Reading a nanobody interface on a CobW domain protein

The target was a cobalamin synthesis CobW domain protein from Actinomycetes, possibly one domain of a longer chain. Its site was a surface made mostly of β-strands and their flanking loops, with basic and hydrophobic side chains close together.

Target sequence: MHTGQAEQGGQGGHVHADSVTVRAAGPVDAAALVDLLEDPPPSAYRIKGVVAVDAGRGARPYVVNVVGRQVHIATGPEGVEPGLVAIGTSLDKAAVRARLEGALRPARGRSTRDGVRRLVQHKRLSV

Starting nanobody: EVQLVESGGGLVQPGGSLRLSCAASGRTFSINSVGWFRQAPGQEREFVALILWSSGRTDYSDSAKGRFTISRDNAKNTVYLQMNSLKPEDTGVYFCAADKLDLDAFSYWGQGTQVTVSS

Modelled complex:
Amino acid sequence: MHTGQAEQGGQGGHVHADSVTVRAAGPVDAAALVDLLEDPPPSAYRIKGVVAVDAGRGARPYVVNVVGRQVHIATGPEGVEPGLVAIGTSLDKAAVRARLEGALRPARGRSTRDGVRRLVQHKRLSV
Amino acid sequence: EVQLVESGGGLVQPGGSLRLSCAASGRTFSINSVGWFRQAPGQEREFVALILWSSGRTDYSDSAKGRFTISRDNAKNTVYLQMNSLKPEDTGVYFCAADKLDLDAFSYWGQGTQVTVSS
């Protein structure tokens, strides 16, 4: 019998990964998103999710994947719950959550030209 | 609703090679990525390699880079881990896992296949 919940991957030798999830409330700032993807938390071997960004033609969903230090961005499907998941071993959950929350900062209108350029370049390089 | 079955494990001498298979079945169209993980007794599970299902992009842990290659066969819905130059420290149970485009970590896990590297 037990009533405490061990977080995935938090209590000794496990098959499961440790993770932190943050939902997006709406379209996010491209630069904030890309800042995270280019400099992910060191203990996270994976970040994934679907996030809406307005790159100039209205908000559109993007699938993001960070594997190790490689950033992969593609046009995403509609109807997926927006947000990010960081996956790793022995994550500092509070610190990782703060990083994800910063990346998912709601946009105050269109993203900056520089942020959009960086996002689009990652998408082009993710062929 | 996705099932994963690993195979190809076994006993091999140091310097040898093995190829692990991860056969996926069920709603495989929903898979976003497949990864390989390993766990030695008394150790935490360790990431080994990942492949993005649709694009085929791959990445590896530092210990795997240069020796292991993850790949997939679209016709067979199967992901492979080619392991070369095996060392005793590669010994462990190897699991494949798959995730979806959702806010959960890896949702599907195989039962694992044992790899033992020793003389």
């Amino acid at each position: 019998m037990h009533t405490g919940q061990a977080e995935q991957g938090g209590q000794g030798g496990h098959v499961h990964a440790d993770s932190v999830t943050v939902r997006a409330a709406g379209p996010v700032d491209a630069a904030a998103l890309v800042d995270l993807l280019e400099d992910p938390p060191p203990s996270a071997y994976r970040i994934k999710g679907v996030v809406a960004v307005d790159a100039g033609r209205g908000a559109r969903p993007y699938v993001v994947n960070v594997v190790g230090r490689q950033v992969h961005i593609a046009t995403g499907p509609e109807g997926v719950e927006p947000g990010l998941v960081a996956i790793g071993t022995s994550l500092d959950k509070a610190a990782v959550r703060a990083r994800l929350e910063g990346a998912l900062r709601p946009a105050r209108g269109r993203s900056t030209r520089d942020g959009v350029r960086r996002l689009v370049q990652h998408k082009r390089l993710s062929v | 609703e996705v099932q994963l079955v690993e195979s190809g494990g076994g006993l091999v001498q140091p310097g040898g090679s093995l190829r692990l298979s991860c056969a996926a079945s069920g709603r495989t169209f929903s898979i976003n990525s497949v990864g390989w993980f390993r766990q030695a007794p008394g150790q935490e599970r360790e990431f080994v390699a990942l492949i993005l299902w649709s694009s085929g992009r791959t990445d590896y842990s530092d210990s795997a880079k240069g020796r292991f290659t993850i790949s997939r066969d679209n016709a067979k819905n199967t992901v492979y881990l080619q392991m070369n130059s095996l060392k005793p420290e590669d010994t462990g149970v190897y699991f494949c896992a798959a995730d979806k485009l959702d806010l959960d970590a890896f949702s599907y896990w195989g039962q694992g296949t044992q790899v033992t590297v020793s003389s």

Residues are numbered sequentially along each chain, not by an antibody scheme. All structures and binding outcomes here were computed, and none was measured. Each mutant was made from, and compared with, the best design so far, called the incumbent.

Mutant 1. Leu52Tyr/Leu103Ile/Phe106His was predicted to destabilize the complex severely, and no reliable binding mode emerged. Leu52 in CDR2 had rested on target Asn65 and His72. In CDR3, Leu103 had nestled among target residues including Thr21, Leu84 and Val85, and Phe106 had met target Ile87. Altered shape at any of these positions could have spoiled the fit.

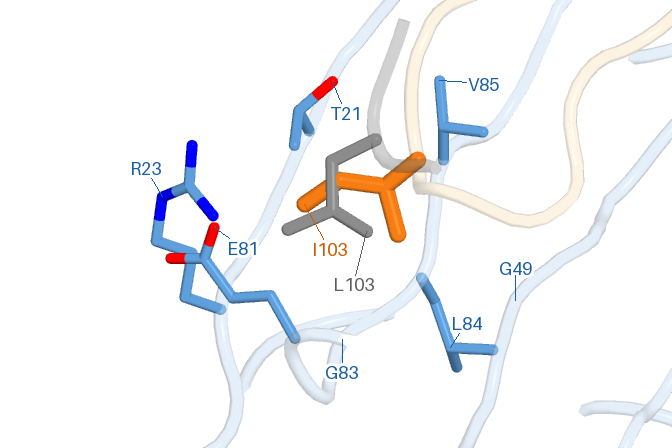
Leu103Ile near target Thr21, Leu84 and Val85, with the old side chain gray, the new one orange and target residues blue. Here and below, any dashes link polar atoms that lie close in one sampled model; the text counts only contacts that most of the models share.

Mutant 2. Arg57Pro/Leu101Phe/Asp102Thr was predicted to bind more tightly and became the incumbent. Proline in CDR2 gave up arginine's hydrogen bonds to target Gln70 and Leu125. In CDR3, Phe101 covered target Val63 and Pro77 as leucine had, while Thr102 lost the salt bridge to target Lys48 but kept the backbone hydrogen bond. A broader hydrophobic face or a stiffer CDR2 may have helped, though the contacts did not explain the gain.

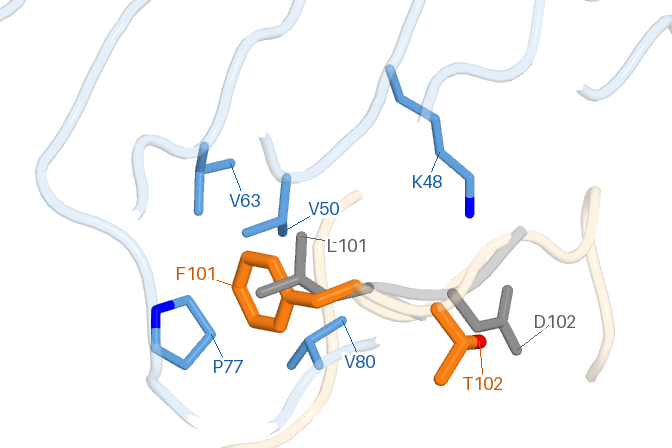
Leu101Phe/Asp102Thr with target Lys48, Val63 and Pro77.

Mutant 3. Asn32Arg/Asp59Gly was expected to be a much weaker binder. Asn32 in CDR1 had hydrogen-bonded to target Asn65, whereas arginine found no lasting partner. Asp59 in CDR2 had lain against target Val67 and Gly68, bonding to the latter's backbone, but glycine only grazed them. Either loss could have mattered.

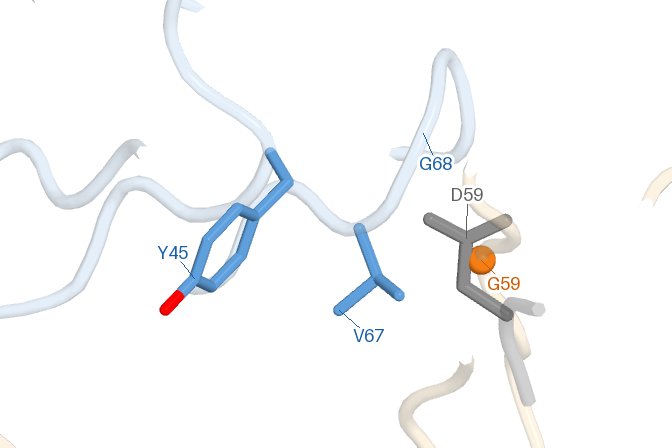
Asp59Gly beside target Val67 and Gly68.

Mutant 4. Leu52Phe/Asp104Glu was predicted to impair binding greatly, leaving the nanobody without a credible placement. Leu52 had fitted against target Asn65, Val67 and His72, where a rigid ring may have been too bulky. Asp104 in CDR3 had bonded to target Lys48 through its backbone, which glutamate could in principle also do.

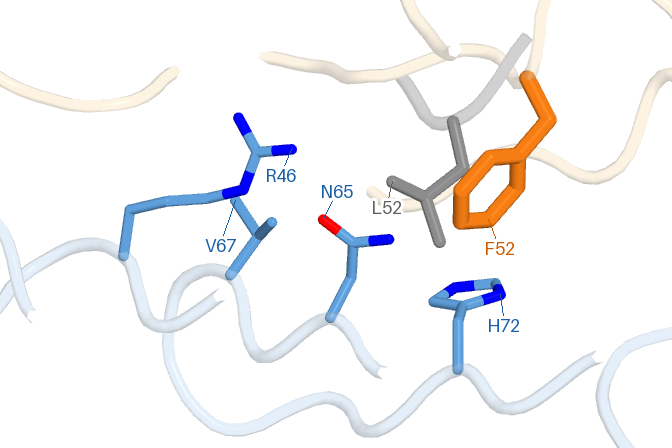
Leu52Phe among target Asn65, Val67 and His72.

Mutant 5. With Asn32Thr/Ser55Leu, predicted binding diminished sharply. Threonine lost the hydrogen bond to target Asn65 and merely brushed target Arg46. Ser55 in CDR2 had sat against target His72, but leucine made no stable contact. Small polar residues apparently suited these positions, though their contributions could not be separated.

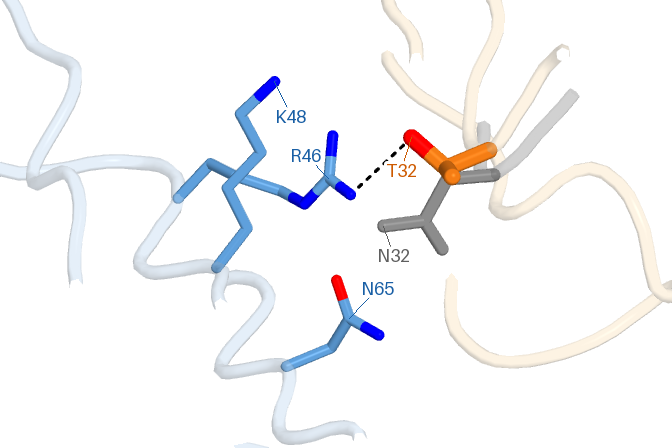
Asn32Thr near target Arg46, Lys48 and Asn65.

Mutant 6. Leu50Ser/Leu103Trp was predicted to bind far more weakly, and its position on the target was unresolved. Serine removed most of the CDR2 side chain that had covered target Arg46 and Val67. Tryptophan may have overfilled the space that Leu103 occupied between target Thr21, Glu81 and Gly83 to Val85.

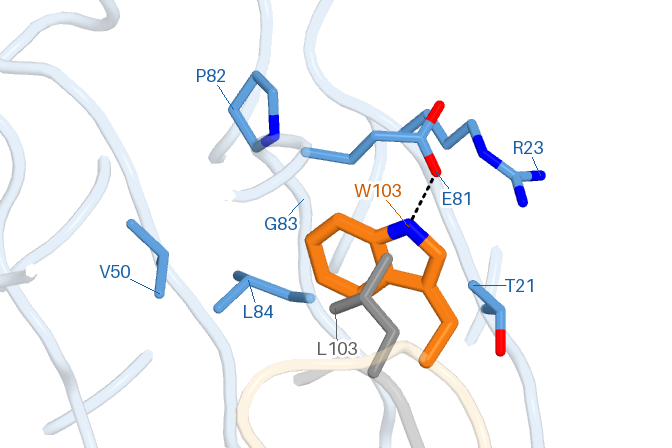
Leu103Trp with target Thr21, Glu81, Gly83 and Leu84.

Mutant 7. Ser33Ile/Leu52Ile/Phe106Tyr was predicted to destabilize the complex markedly. In CDR1, Ile33 exchanged serine's hydrogen bond to target Arg46 for packing against target Asn65. Ile52 retained only His72 of leucine's target partners, and position 106 stayed peripheral. The nanobody shifted, pulling its Phe47 off target Tyr45 and its Asp59 off target Val67 and Gly68, perhaps because the β-branched side chains fitted poorly.

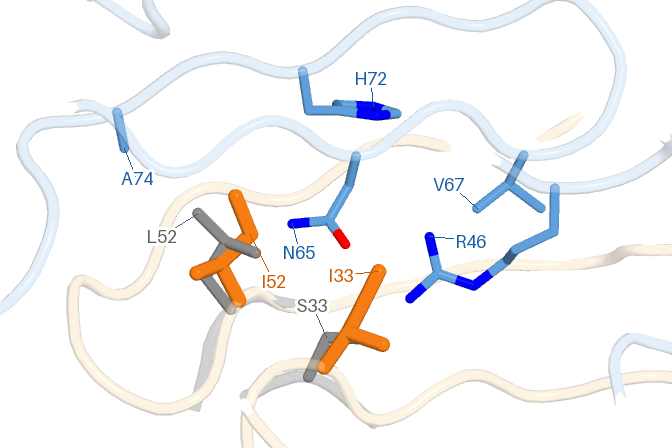
Leu52Ile and Ser33Ile near target Arg46, Asn65 and His72, with the old binder superimposed on the new pose.

Mutant 8. Leu50Glu/Leu52Tyr was expected to be a far weaker binder, with no dependable docked structure. These leucines had formed a hydrophobic patch over target Val67 and its neighbors. Glutamate might have paired with target Arg46, but burying a charge beside a larger ring probably cost more.

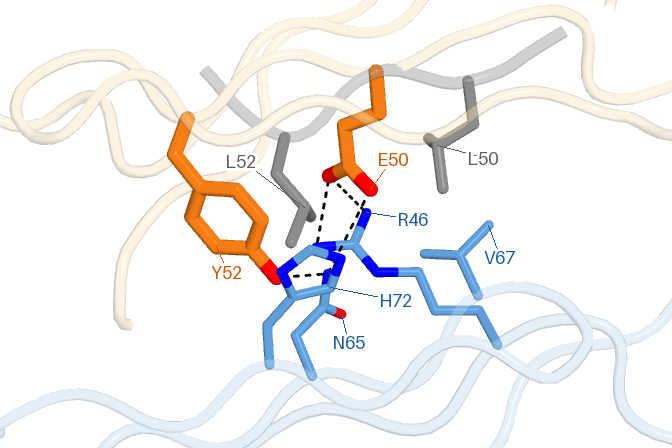
Leu52Tyr/Leu50Glu with target Arg46, Asn65, Val67 and His72.

Mutant 9. Thr58Ser/Ala105Pro was predicted to improve binding, and both mutations were carried forward. Ser58 in CDR2 preserved the backbone hydrogen bond to target Gln70. In CDR3, alanine had lightly touched target Ile87, and proline also skimmed target Ser19. Such small contact changes explained little, although proline may have steadied the loop in its bound shape.

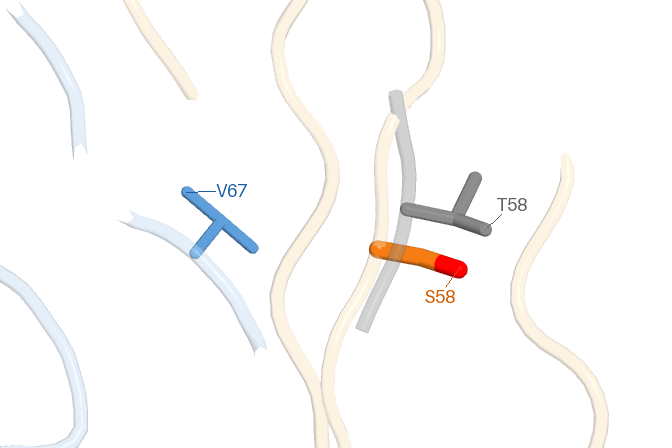
Thr58Ser near target Val67.

Mutant 10. Ser33Ala/Ser107Asp left predicted binding essentially unchanged, so the incumbent stayed. Alanine lost the hydrogen bond to target Arg46, and Asp107 in CDR3 lost serine's faint contact with target Ala6. Unless opposing effects cancelled, neither interaction contributed much.

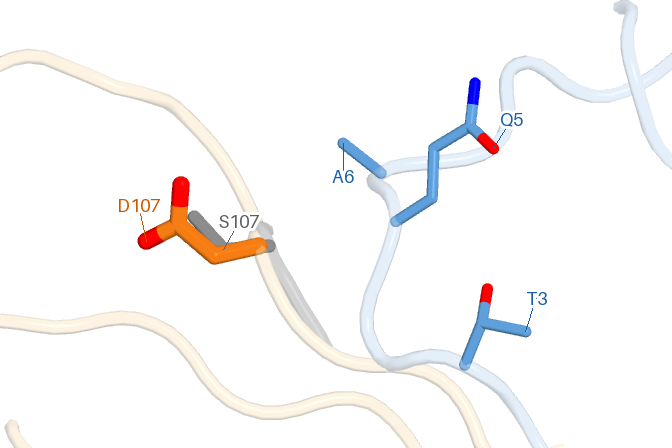
Ser107Asp near target Thr3, Gln5 and Ala6.

Mutant 11. Ser33Gly/Phe106Ile was predicted to boost binding and took over as incumbent. Glycine also gave up the hydrogen bond to target Arg46, while Ile106 lost phenylalanine's glancing contacts with target Tyr45, Arg46 and Ile87. The new contacts were in the framework: Phe37 met target Val15, Glu44 met target His14, and Arg45 paired backbones with target His16. Reduced bulk may have let this target loop settle against the nanobody.

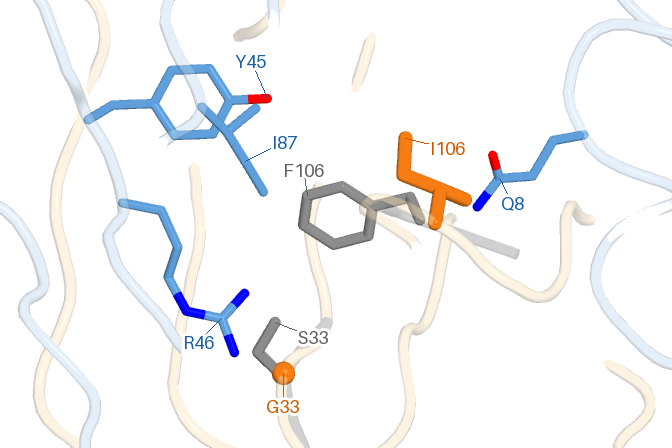
Phe106Ile/Ser33Gly with target Tyr45, Arg46 and Ile87.

Mutant 12. Leu50Met/Asp99Gln was predicted to impair binding heavily. Asp99 in CDR3 had formed salt bridges with target Arg46 and Lys48, but neutral glutamine offered only a hydrogen bond to Arg46. Methionine held target Val67 yet released Arg46, and framework contacts with target His14 and Val15 fell away. Lost charge pairing was a plausible contributor.

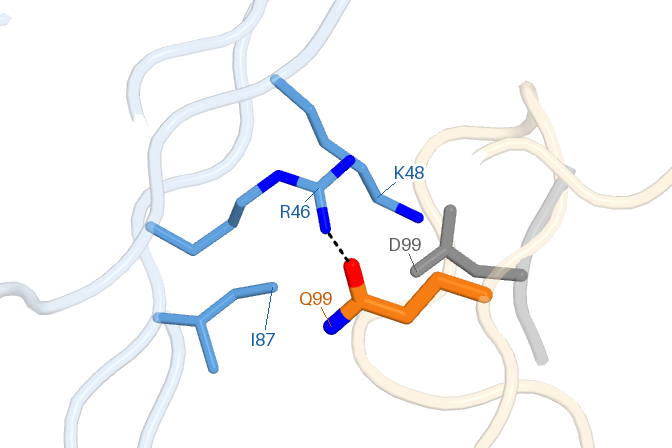
Asp99Gln facing target Arg46 and Lys48.

Mutant 13. For Leu52Arg/Asp99Trp, the prediction was much weaker binding and no trustworthy arrangement of the chains. Tryptophan removed the acid that had paired with target Arg46 and Lys48. Arginine replaced leucine's packing on target Asn65, Val67 and His72 with a positive charge, probably unwelcome near that basic pair.

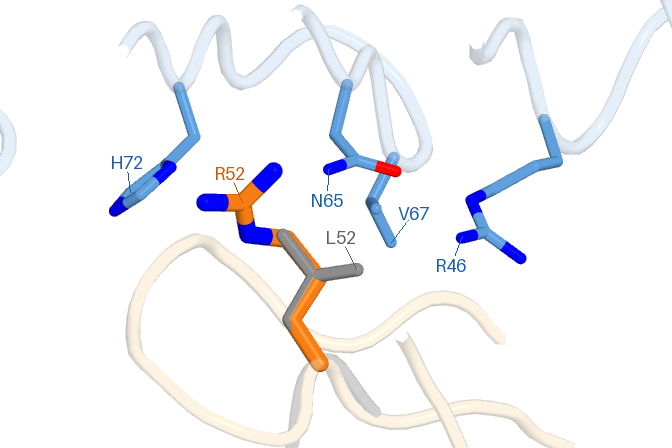
Leu52Arg near target Arg46, Asn65 and His72, with the mutant overlaid on the incumbent's pose.

Mutant 14. Asn32Asp/Leu52Glu was predicted to diminish binding greatly. Both new acids formed salt bridges with target Arg46 and Lys48, and Glu52 replaced Asn32 as the hydrogen-bonding partner of target Asn65. However, leucine's packing vanished, the nanobody moved, and its Phe37 and Glu44 left target His14 to His16. Extra charge pairs apparently could not make up for the original fit.

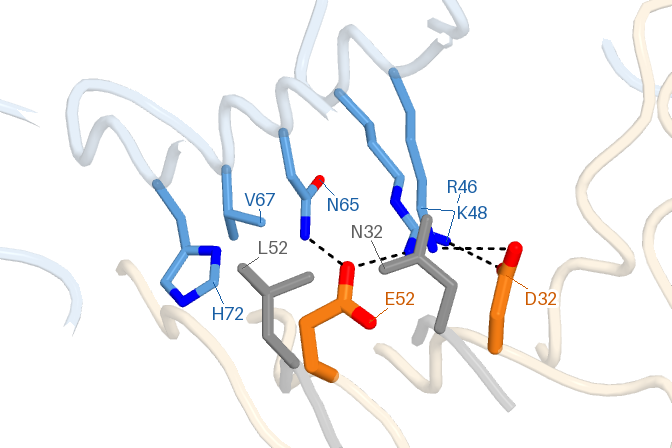
Leu52Glu/Asn32Asp with target Arg46, Lys48 and Asn65.

Mutant 15. Leu52Tyr/Pro105Thr was expected to be a considerably weaker binder and could not be placed with confidence. Pro105 had by then settled against target Ser19 and Ile87, and threonine lacked its restraining ring. Tyr52 had now accompanied a large predicted loss in different combinations, suggesting limited room beside target Asn65, Val67 and His72.

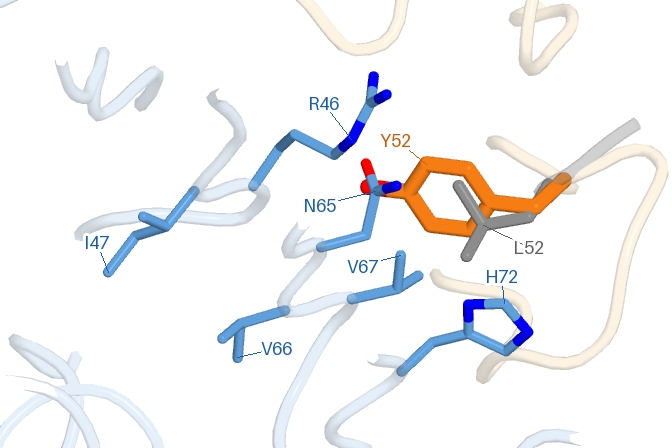
Leu52Tyr near target Asn65, Val67 and His72, with the mutant overlaid on the incumbent's pose.

Mutant 16. Leu52Met/Asp99Glu was predicted to destabilize the complex substantially. Glutamate kept the salt bridges to target Arg46 and Lys48. Methionine kept target Asn65 and Val67 but traded His72 for Arg46, while framework Phe37 and Glu44 lost their hold on the target loop. Charge and hydrophobicity were conserved, so side-chain length and shape probably mattered too.

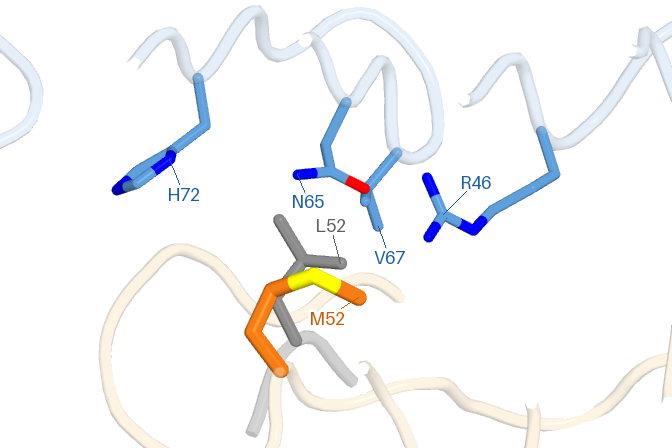
Leu52Met among target Arg46, Asn65, Val67 and His72.

Mutant 17. Leu50Lys/Ser55Gln was predicted to bind much more weakly, with no convincing model of the complex. Lysine brought a positive charge to where leucine had covered target Arg46 and Val67, inviting repulsion. Glutamine may have been too long to reproduce serine's hydrogen bond to target His72.

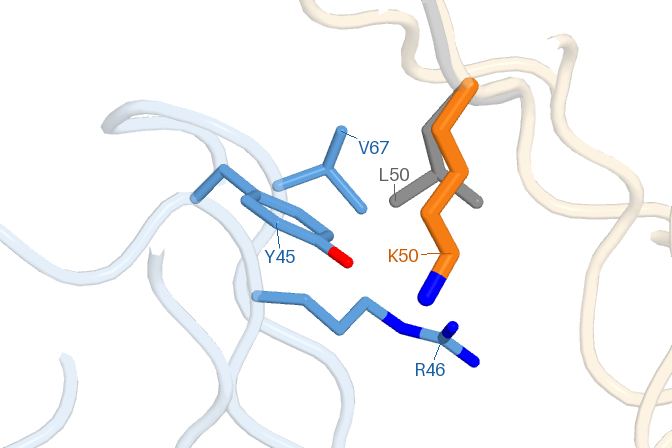
Leu50Lys beside target Arg46 and Val67, with the mutant overlaid on the incumbent's pose.

Mutant 18. Asn32Leu/Asp104Glu was predicted to impair binding, though not drastically. Leu32 replaced the hydrogen bond to target Asn65 with packing on target Lys48, Val63 and Asn65, while some framework contacts with the target loop disappeared. Glu104 retained the backbone bond to Lys48. Since a bound structure survived here with Glu104, Phe52 became the likelier cause of mutant 4's larger loss.

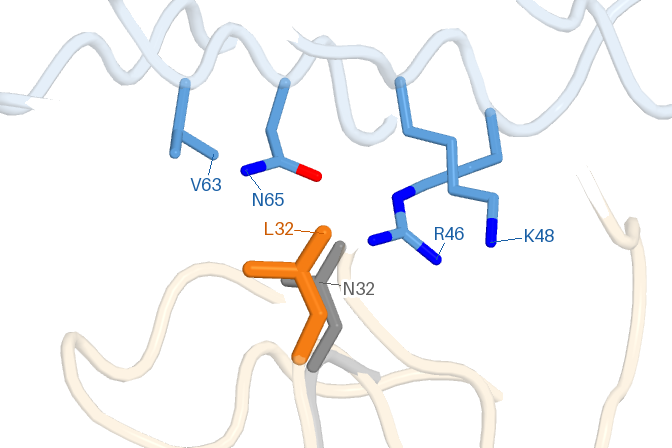
Asn32Leu with target Lys48, Val63 and Asn65.

The best design overall was mutant 11, carrying Ser33Gly/Arg57Pro/Thr58Ser/Leu101Phe/Asp102Thr/Ala105Pro/Phe106Ile. It was predicted to bind far more tightly than the starting nanobody, with a confidently modelled interface.

Final sequence: EVQLVESGGGLVQPGGSLRLSCAASGRTFSINGVGWFRQAPGQEREFVALILWSSGPSDYSDSAKGRFTISRDNAKNTVYLQMNSLKPEDTGVYFCAADKFTLDPISYWGQGTQVTVSS

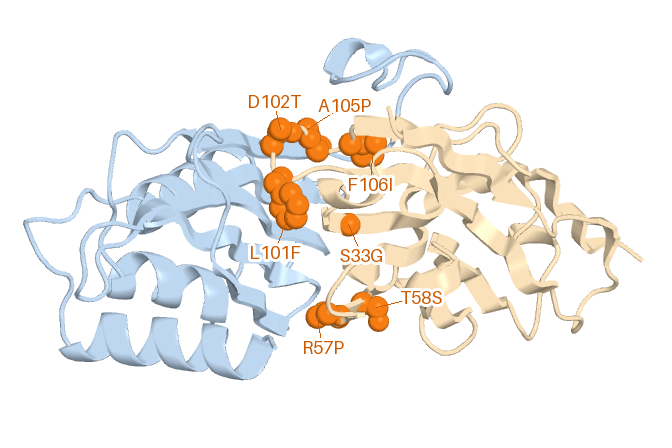
The final complex, with the target pale blue, the nanobody pale orange and side chains that differ from the start as orange spheres.

What the predictions favored against this target was close fit around Arg46, Lys48 and Val67. The nanobody's Asp99 supplied a short acid for the basic pair, while its backbone at 100, 102 and 104 bonded to target Lys48. Leucines at nanobody positions 50 and 52 covered target Val67 and its neighbors. Around them, the nanobody's polar Asn32, Ser55 and Asp59 bonded to target Asn65, His72 and Gly68, respectively, and its hydrophobic Phe101 and Leu103 met target Val63 and the patch around Thr21 and Leu84. Framework residues held target Tyr45 and the loop from Gly12 to His16.

The favored combinations also included prolines at nanobody positions 57 and 105, glycine at 33 and isoleucine at 106. The predictions argued against replacing Leu50, Leu52, Asp99 or Leu103, even conservatively, against enlarging Ser55, and against trading Asn32's hydrogen bond or the leucines' packing for extra charge. Because every mutant combined mutations, these preferences remained inferences about the individual positions.